The target is a TraK domain-containing protein from Enterobacteriaceae, possibly one domain of it: RHWETAQAYEKLLIALNRAVLTDTIPDGYGEGKPLADGINVPGGFSATPQKAWSGDKLRVDSYELRNANTWGVALREQDFWKPGVRAVMFDSNAQTLMGGGRLTVTVIRENGEGTDGQR
The binder is a 94-residue minibinder, which started as: SDIFERSMAIWHRTDDGRLIVVRARNEIVPATEEDEEAEGGDGPYAVRPEIEISLDDPDNEEDIRIAQELAEGLADVLREWFAANREAIAAALQ

Here is the predicted structure of the unmutated complex.
């Protein structure tokens, strides 16, 4: 019922990363559509919404990225960060996404109408 | 196989605006004798979580404590995931 509030914030972030890896929707989260502008998308990349989970404090948005450039682009989690983002996960440990390559990025972020909850 | 490799990062921003960033990646390597003893496993592979910590203020003791907690937590997540998929990983890498 209150899974999201039963844990210290740091432990909640770890638990959500675990939930994403195991594809297990946490108690109290509902399925939904990923935010259309939920991540920064590097030039030449496209992002196709995959799935989303929404809780009271946080939400998870998953996208399939495609590098439409003909050249490789470095994969760095910070390139997908926006205010409110708390975690980024790739389904690869590669340092470069090759031209034409694809991967799934999953973002954990604040689930609110503003981005100022951290101050 | 690439299907079992993961990279993740957490951004924790303190009330004063300092960032604590913890990155974790799993590296899957051939098992050593120590790996076989530690896991009790009989598979040919082991996981090496690689952690990177970045602090705006590396002398801040509370930030260091938080970073260490996040690092240990993410490393545990990667170890648990590897253990749950150990046989599938071994089959894919054969």
């Amino acid at each position: 019922r209150h899974w999201e509030t039963a844990q210290a914030y740091e432990k909640l972030l770890i638990a959500l990363n675990r939930a994403v890896l195991t594809d297990t929707i946490p108690d109290g989260y509902g399925e939904g559509k990923p935010l259309a502008d939920g991540i920064n998308v590097p030039g030449g990349f496209s992002a196709t919404p995959q799935k989303a989970w929404s809780g009271d404090k946080l939400r998870v948005d998953s996208y399939e990225l495609r590098n439409a450039n003909t050249w490789g682009v470095a994969l760095r989690e910070q390139d997908f960060w926006k205010p409110g983002v708390r975690a980024v996960m790739f389904d690869s440990n590669a340092q470069t996404l090759m031209g034409g390559g694809r991967l799934t990025v999953t973002v954990i972020r604040e689930n609110g109408e503003g981005t100022d909850g951290q101050r | 196989s690439d299907i079992f490799e993961r990279s993740m990062a957490i951004w924790h921003r303190t009330d004063d605006g300092r960032l604590i960033v913890v990155r974790a990646r799993n590296e899957i390597v051939p098992a050593t004798e120590e790996d076989e003893e530690a896991e009790g496993g009989d598979g040919p592979y082991a996981v090496r979580p690689e952690i990177e910590i970045s602090l705006d203020d590396p002398d801040n003791e509370e930030d260091i404590r938080i970073a260490q907690e996040l690092a240990e937590g993410l490393a545990d997540v990667l170890r648990e995931w590897f253990a749950a998929n150990r046989e599938a990983i071994a089959a894919a890498l054969q």

Everything said here about structure or binding comes from computer prediction, and none of it was measured at the bench.

The site on the target combined three surfaces. A helical face offered Y9, E10, K11, L13, I14, N17, R18 and L21, with E77 and Q78 on another helical stretch. An exposed strand ran from R86 to F90, and a polar loop followed it from D91 to Q95. The binder laid its first strand, roughly residues 6 to 12, alongside the target strand, pairing backbone to backbone. Its second strand contributed R23, R25 and N26 near target E77, Q78 and N93. Its second helix set I66, L70, L74, V77 and W81 against the target helix, with E69 and E80 near target K11 and R18.

The first round made three substitutions in the binder: I3L, W81L and A91E. Predicted affinity was higher, so all three were carried into the baseline. Binder W81 had lain against target L21, whereas L81 only grazed it. Positions 3 and 91 had no steady target contact before or after. Elsewhere, the backbone of binder M8 gained an H-bond to target E77, and binder L74 reached I14 as well as N17. Leucine kept position 81 nonpolar with less bulk, which may have helped, but the three effects can't be separated.

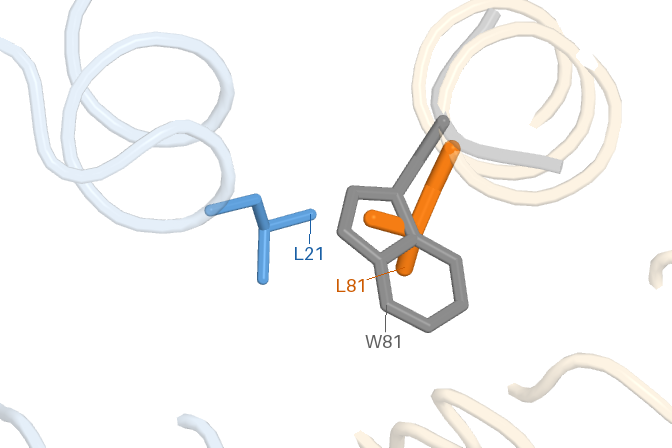
Close-up of W81L beside target L21, with the old side chain in gray, the new one in orange and the target residue in blue. Only one of the repeated predictions is pictured each time, with dashes for its possible hydrogen bonds; the discussion ignores those that don't recur across predictions.

Next came E5D with E80D, each shortening an acidic side chain. The pair was expected to be a weaker binder, and the baseline stayed put. D5 still touched target N93, but the backbone pairing between position 5 and S92 was gone. D80 kept the salt bridge to target R18. Binder R13 also lost its contact with R119, and E69 its contact with K11. The shorter acids may have suited their places less well, though the round doesn't show which one mattered.

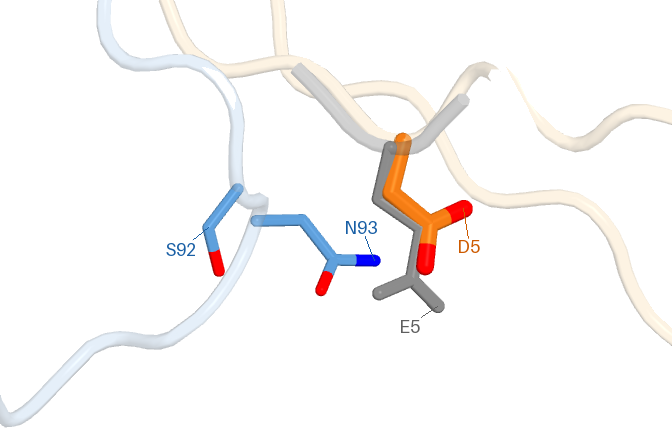
Close-up of E5D with target S92 and N93.

The following round paired S7I with R13E. The modelled interaction got much weaker, and neither substitution was kept. S7 had made an H-bond to target E77 and paired its backbone with F90 and S92. I7 kept only the F90 pairing and leaned on N93 instead. E13 exchanged a like-charge approach to target R119 for a salt bridge with R86. A likely factor is that isoleucine's nonpolar side chain couldn't replace serine's H-bond to E77.

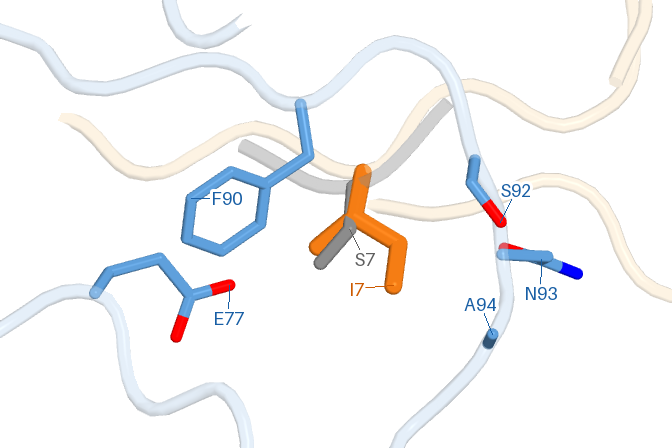
Close-up of S7I with target E77, F90, S92, N93 and A94.

S1P, I10N and L81R were then tried together, and predicted affinity fell a long way; the baseline was unchanged. I10 had rested on target L13, while N10 formed an H-bond to N17 instead. R81 gained more than L81 had, touching L21 and bonding to its backbone. P1 lost a marginal contact with D91, and the S7 backbone pairing with S92 disappeared. I'd infer that the polar asparagine was a poor substitute for a nonpolar side chain facing L13, but the other two substitutions share the result.

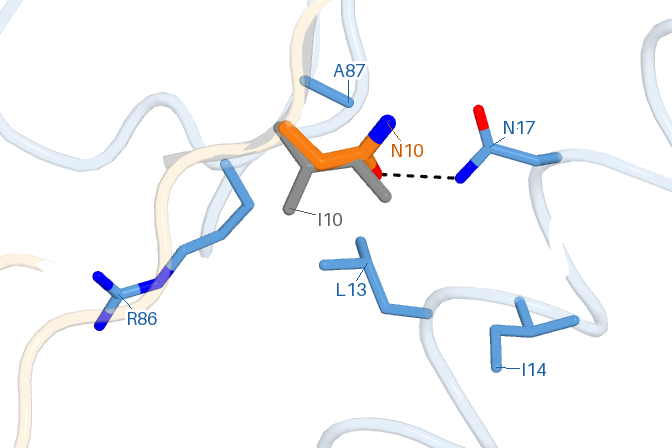
Close-up of I10N with target L13, I14, N17, R86 and A87.

With N26L and L70I, the combination was predicted to be severely damaging, so both were dropped. The backbone of N26 had made an H-bond to target N93, and L26 had no steady contact at all. I70 still covered E10 and I14, just as L70 had. Both E5 and S7 lost their backbone pairing with S92. Leucine's nonpolar side chain may suit the polar surroundings of N93 badly, although the contacts alone don't rule out a cost from L70I.

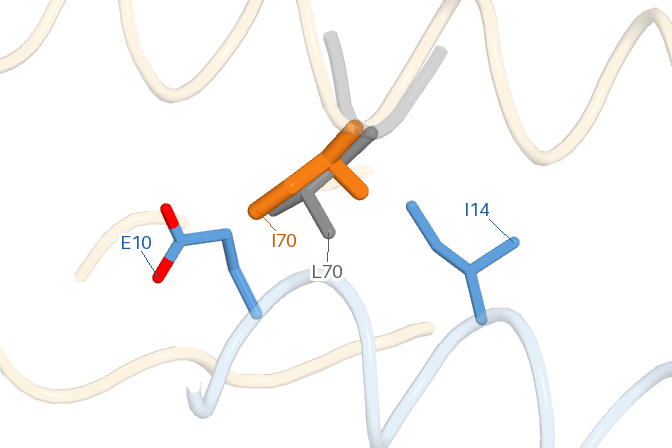
Close-up of L70I with target E10 and I14.

E5L and S7H went in as a pair, and the result was expected to be a far weaker binder than the baseline, which stood. H7 kept the H-bond to target E77 and touched E77, F90 and N93, but its backbone no longer paired with S92. L5 moved its own backbone pairing from S92 to N93. The M8 backbone also lost its bond to E77. Histidine is much bulkier than serine, which may have disturbed the strand edge even with the E77 bond in place.

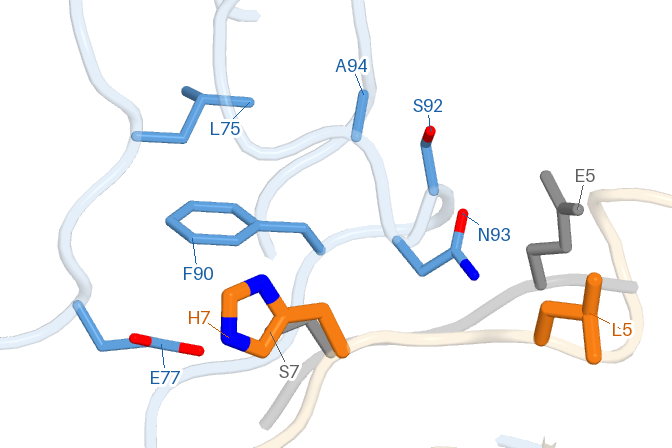
Close-up of S7H and E5L with target L75, E77, F90, S92, N93 and A94.

On the binder's helix, L74A and E80Y were combined. Predicted affinity dropped sharply, and the baseline kept L74 and E80. L74 had covered target I14 and N17; A74 made only a marginal contact with I14. E80 had held a salt bridge to R18, which Y80 gave up for a contact with T22. I10 also lost L13. The plain reading is that alanine was too small and tyrosine carried no charge for R18, but the shares of blame are unknown.

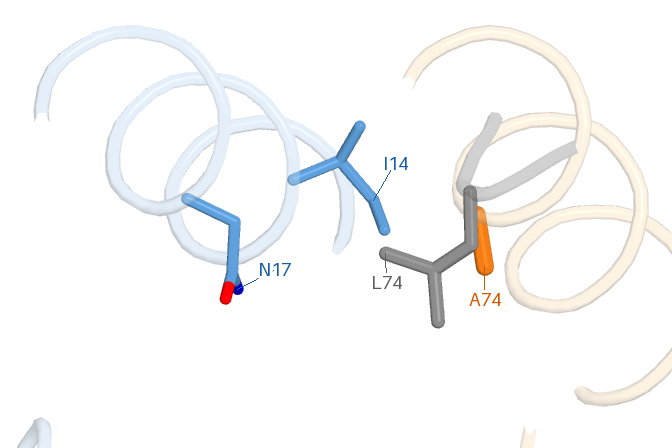
Close-up of L74A with target I14 and N17.

R25H and E69D were predicted to be tolerated: the pair came out about level with the baseline, which was therefore left as it was. R25 had bonded through its side chain to the backbone of target N93, and H25 kept only a contact there. E69 had sat near E10, a like charge, while touching K11; D69 reached neither steadily. Moving one acid away from another may have offset the lost contacts.

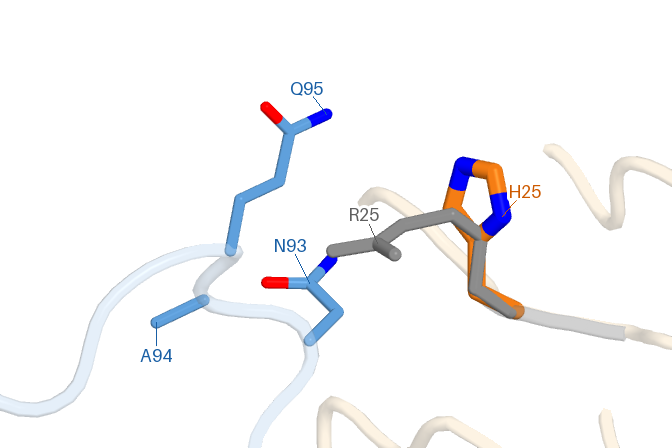
Close-up of R25H with target N93, A94 and Q95.

M8R joined V77I in the next round, and the modelled interaction became far weaker, so neither was adopted. R8 still touched target M89 and its side chain bonded to the backbone of F90, but the M8 backbone bond to E77 was lost. I77 kept R18 and L21 and added N17. The larger change lay nearby: S7 lost its backbone pairing with both F90 and S92, and E5 lost its own with S92. A long charged side chain may fit poorly against nonpolar M89.

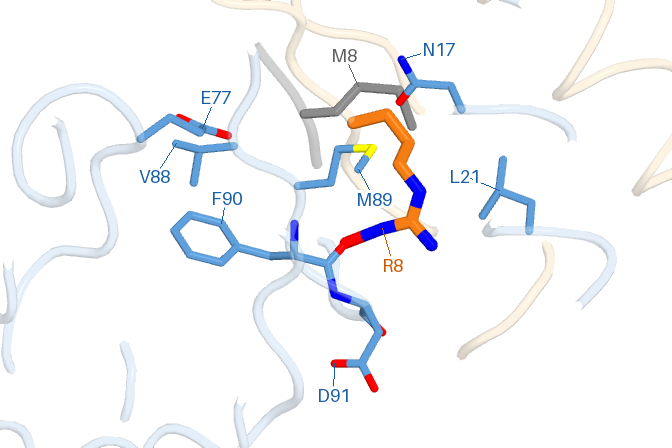
Close-up of M8R with target N17, L21, E77, V88, M89, F90 and D91.

H12N, R25Y and E69R formed a triple, and it was predicted to be strongly damaging; the baseline held. The whole binder shifted on the target. N12 left Y9 and met the target's own W81, Y25 touched N93 without the former H-bond, and R69 formed a salt bridge with E10. Contacts from R6 to L21 and D91 vanished. The new opposite-charge pair evidently didn't make up for the rest, and with the binder displaced, no single substitution can be blamed.

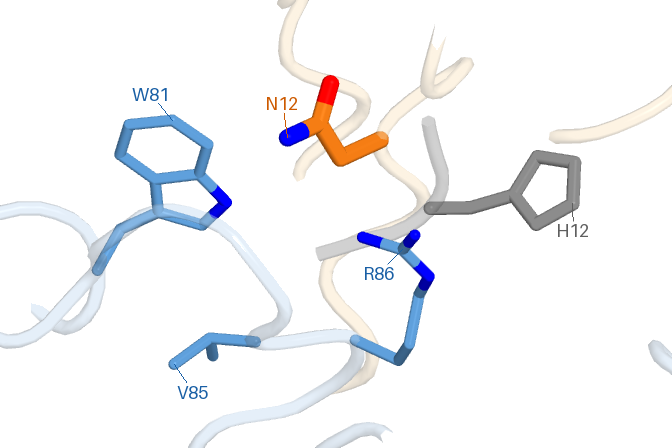
Close-up of H12N with target W81, V85 and R86, the old binder laid onto the new pose.

Three neighbors changed at once with S7E, A9W and I10L. Predicted affinity was far lower, and the baseline stayed. E7 lost its bond to target E77 and its pairing with F90, keeping the one with S92. W9 spread over L75, F90 and Q95, and its backbone paired with F90 rather than V88. L10 left L13 for A87 and M89. Tryptophan's bulk in place of a small alanine probably contributed to this rearrangement, but the substitutions weren't tested apart.

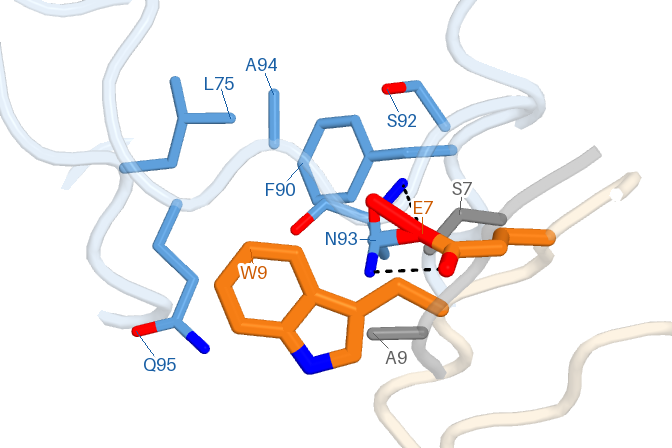
Close-up of A9W and S7E with target L75, F90, S92, N93, A94 and Q95, the old binder laid onto the new pose.

I10L returned, this time with W11Y. The pair was expected to be a weaker binder, though not drastically so, and it was not carried forward. L10 touched target A87 instead of L13. W11 had covered E77, Q78, W81, V85, A87 and V88; Y11 kept W81 and V88, added R86 and bonded to the backbone of Q78. Its backbone pairing with R86 survived. Tyrosine's smaller aromatic side chain covered less of the surface, a plausible cost alongside that of I10L.

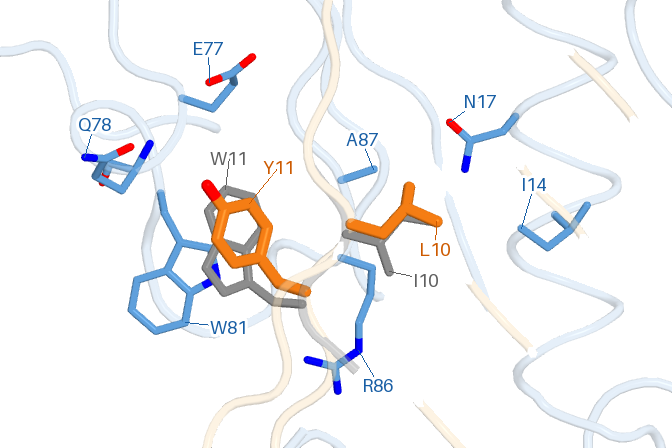
Close-up of W11Y and I10L with target I14, N17, E77, Q78, W81, R86 and A87.

P58D, E69V and L93E were predicted to be damaging as a set, to a plain rather than extreme degree, so the baseline didn't move. Positions 58 and 93 lacked steady target contact throughout. V69 still touched K11 and no longer put a negative charge near E10. However, valine also offered no charge to attract K11, which may have counted against it. R13 lost R119 and L74 lost I14, and the contacts don't settle which substitution was responsible.

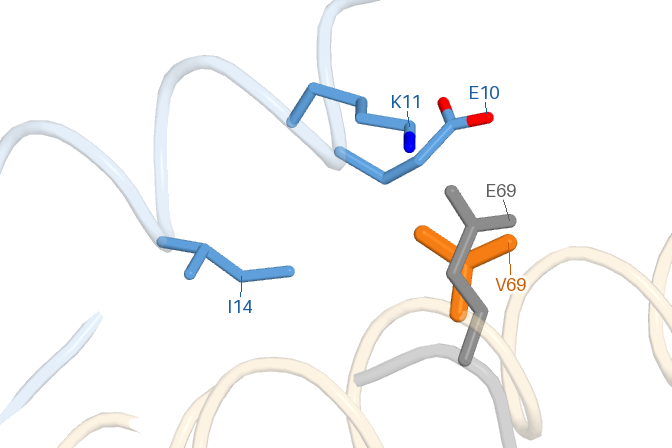
Close-up of E69V with target E10, K11 and I14.

A9G and L74H came next, and predicted affinity fell heavily; both were discarded. G9 kept its backbone pairing with target V88 but lost the side-chain contact with E77. H74 only grazed I14 and no longer touched N17. S7 exchanged its backbone pairing with S92 for a side-chain bond to the same residue's backbone. Histidine is more polar than leucine, so it may suit the place beside I14 less well, though A9G could also have contributed.

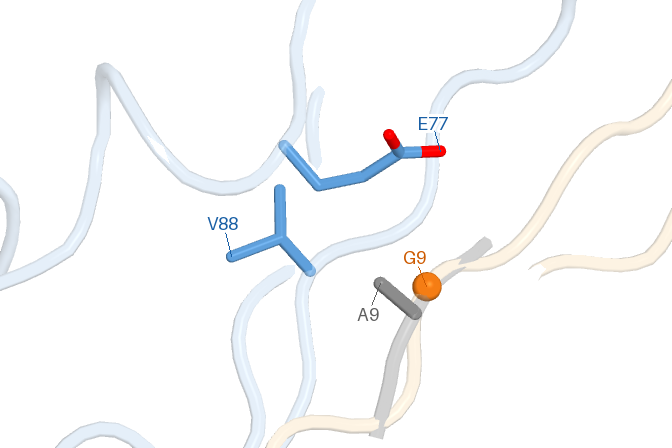
Close-up of A9G with target E77 and V88.

E5D was tried again, now beside L81A. The modelled interaction was much weaker, and the baseline kept E5 and L81. Yet the listed contacts hardly changed: D5 still paired with target S92 and touched N93, and A81 grazed L21 as L81 had. Those contacts don't explain the size of the fall.

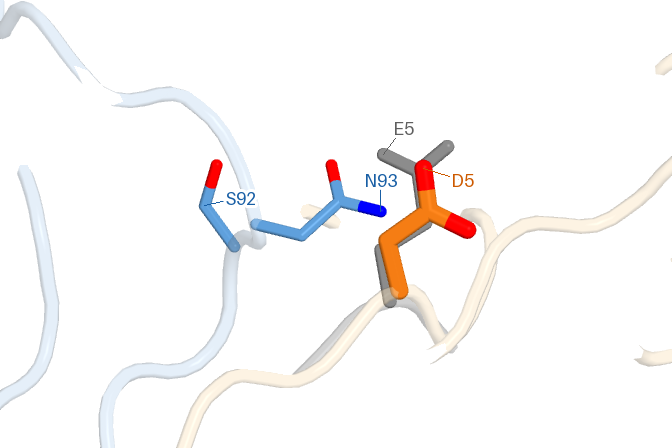
Close-up of E5D with target S92 and N93.

D2N and P30E were predicted to be advantageous, and both entered the baseline. Neither position had steady contact with the target before or after. Binder E5 gained an H-bond to target N93, while L74 lost I14 and kept N17. The gain can't be traced to direct contacts by the new residues, so its cause remains open.

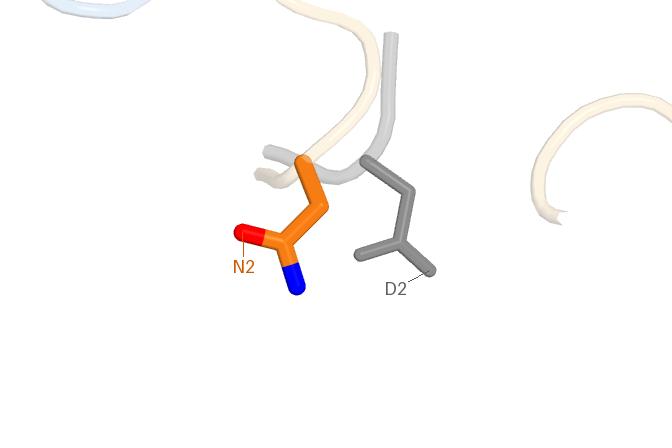
Close-up of D2N, where no target residue is close enough to be drawn.

S7W and R23S were then tested on that updated baseline. The result was expected to be a far weaker binder, and neither was retained. W7 touched target E77, F90 and Q95 but lost the H-bond to E77 and the backbone pairing with S92. R23 had made a salt bridge to E77 and an H-bond to Q78, while S23 only grazed E77. Uncharged serine couldn't replace that salt bridge, a likely part of the loss, with the bulky W7 as another candidate.

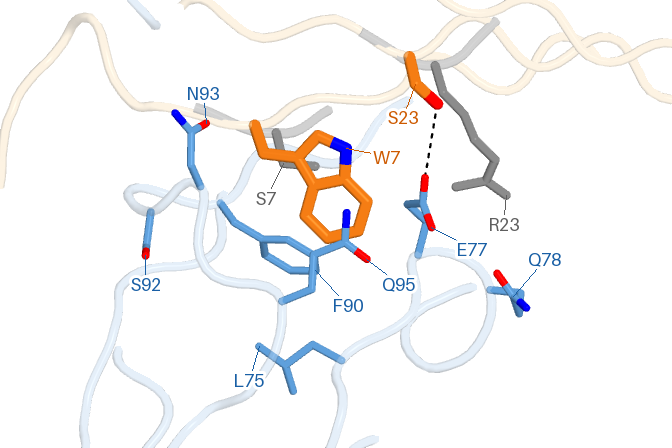
Close-up of S7W and R23S with target L75, E77, Q78, F90, S92, N93 and Q95.

The overall best was therefore the baseline carrying I3L, W81L, A91E, D2N and P30E, predicted to bind far more strongly than the start: SNLFERSMAIWHRTDDGRLIVVRARNEIVEATEEDEEAEGGDGPYAVRPEIEISLDDPDNEEDIRIAQELAEGLADVLRELFAANREAIAEALQ

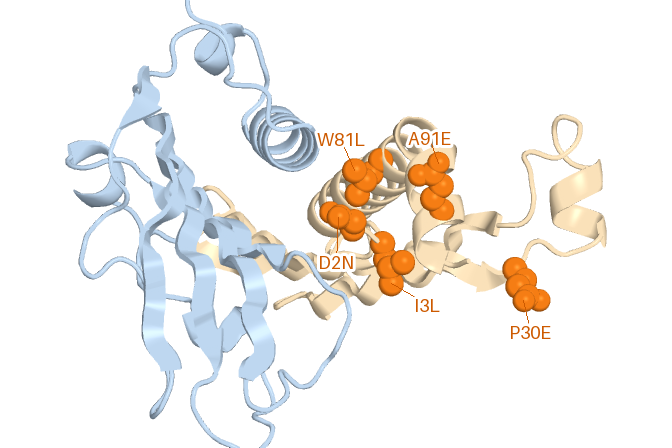
The whole final complex, with the target in pale blue, the binder in pale orange and the side chains that differ from the start as orange spheres.

As for what this target wants, the predictions favor a well-paired binder strand along target R86 to S92. Position 7 favored a small polar residue: isoleucine, histidine, glutamate and tryptophan all appeared in far weaker designs, even when histidine kept the bond to E77, though always with other substitutions. Small A9 looked safest too, since glycine and tryptophan both came with large losses. A nonpolar side chain at 10, preferably the original isoleucine, and the broad aromatic W11 were also favored. R23 supplied a positive charge for target E77.

On the helix, position 74 seemed to need a large nonpolar side chain near I14 and N17, as both alanine and histidine came with large losses. An acid at 80 suited target R18, and leucine at 81 was the best choice seen beside L21. Around N93, keep E5 and N26; R25 looked more negotiable, given the near tie with histidine. Position 69 remains uncertain, because it sits between target E10 and K11, which pull in opposite directions.

What to avoid, then, is bulk at 7 or 9, polar replacements at 10 or 74, and loss of charge at 23 or 80. Most of these lessons come from combined substitutions, so testing them singly would be the sensible next step. The gains that came with positions away from the interface are also a reminder that contacts alone don't account for every prediction.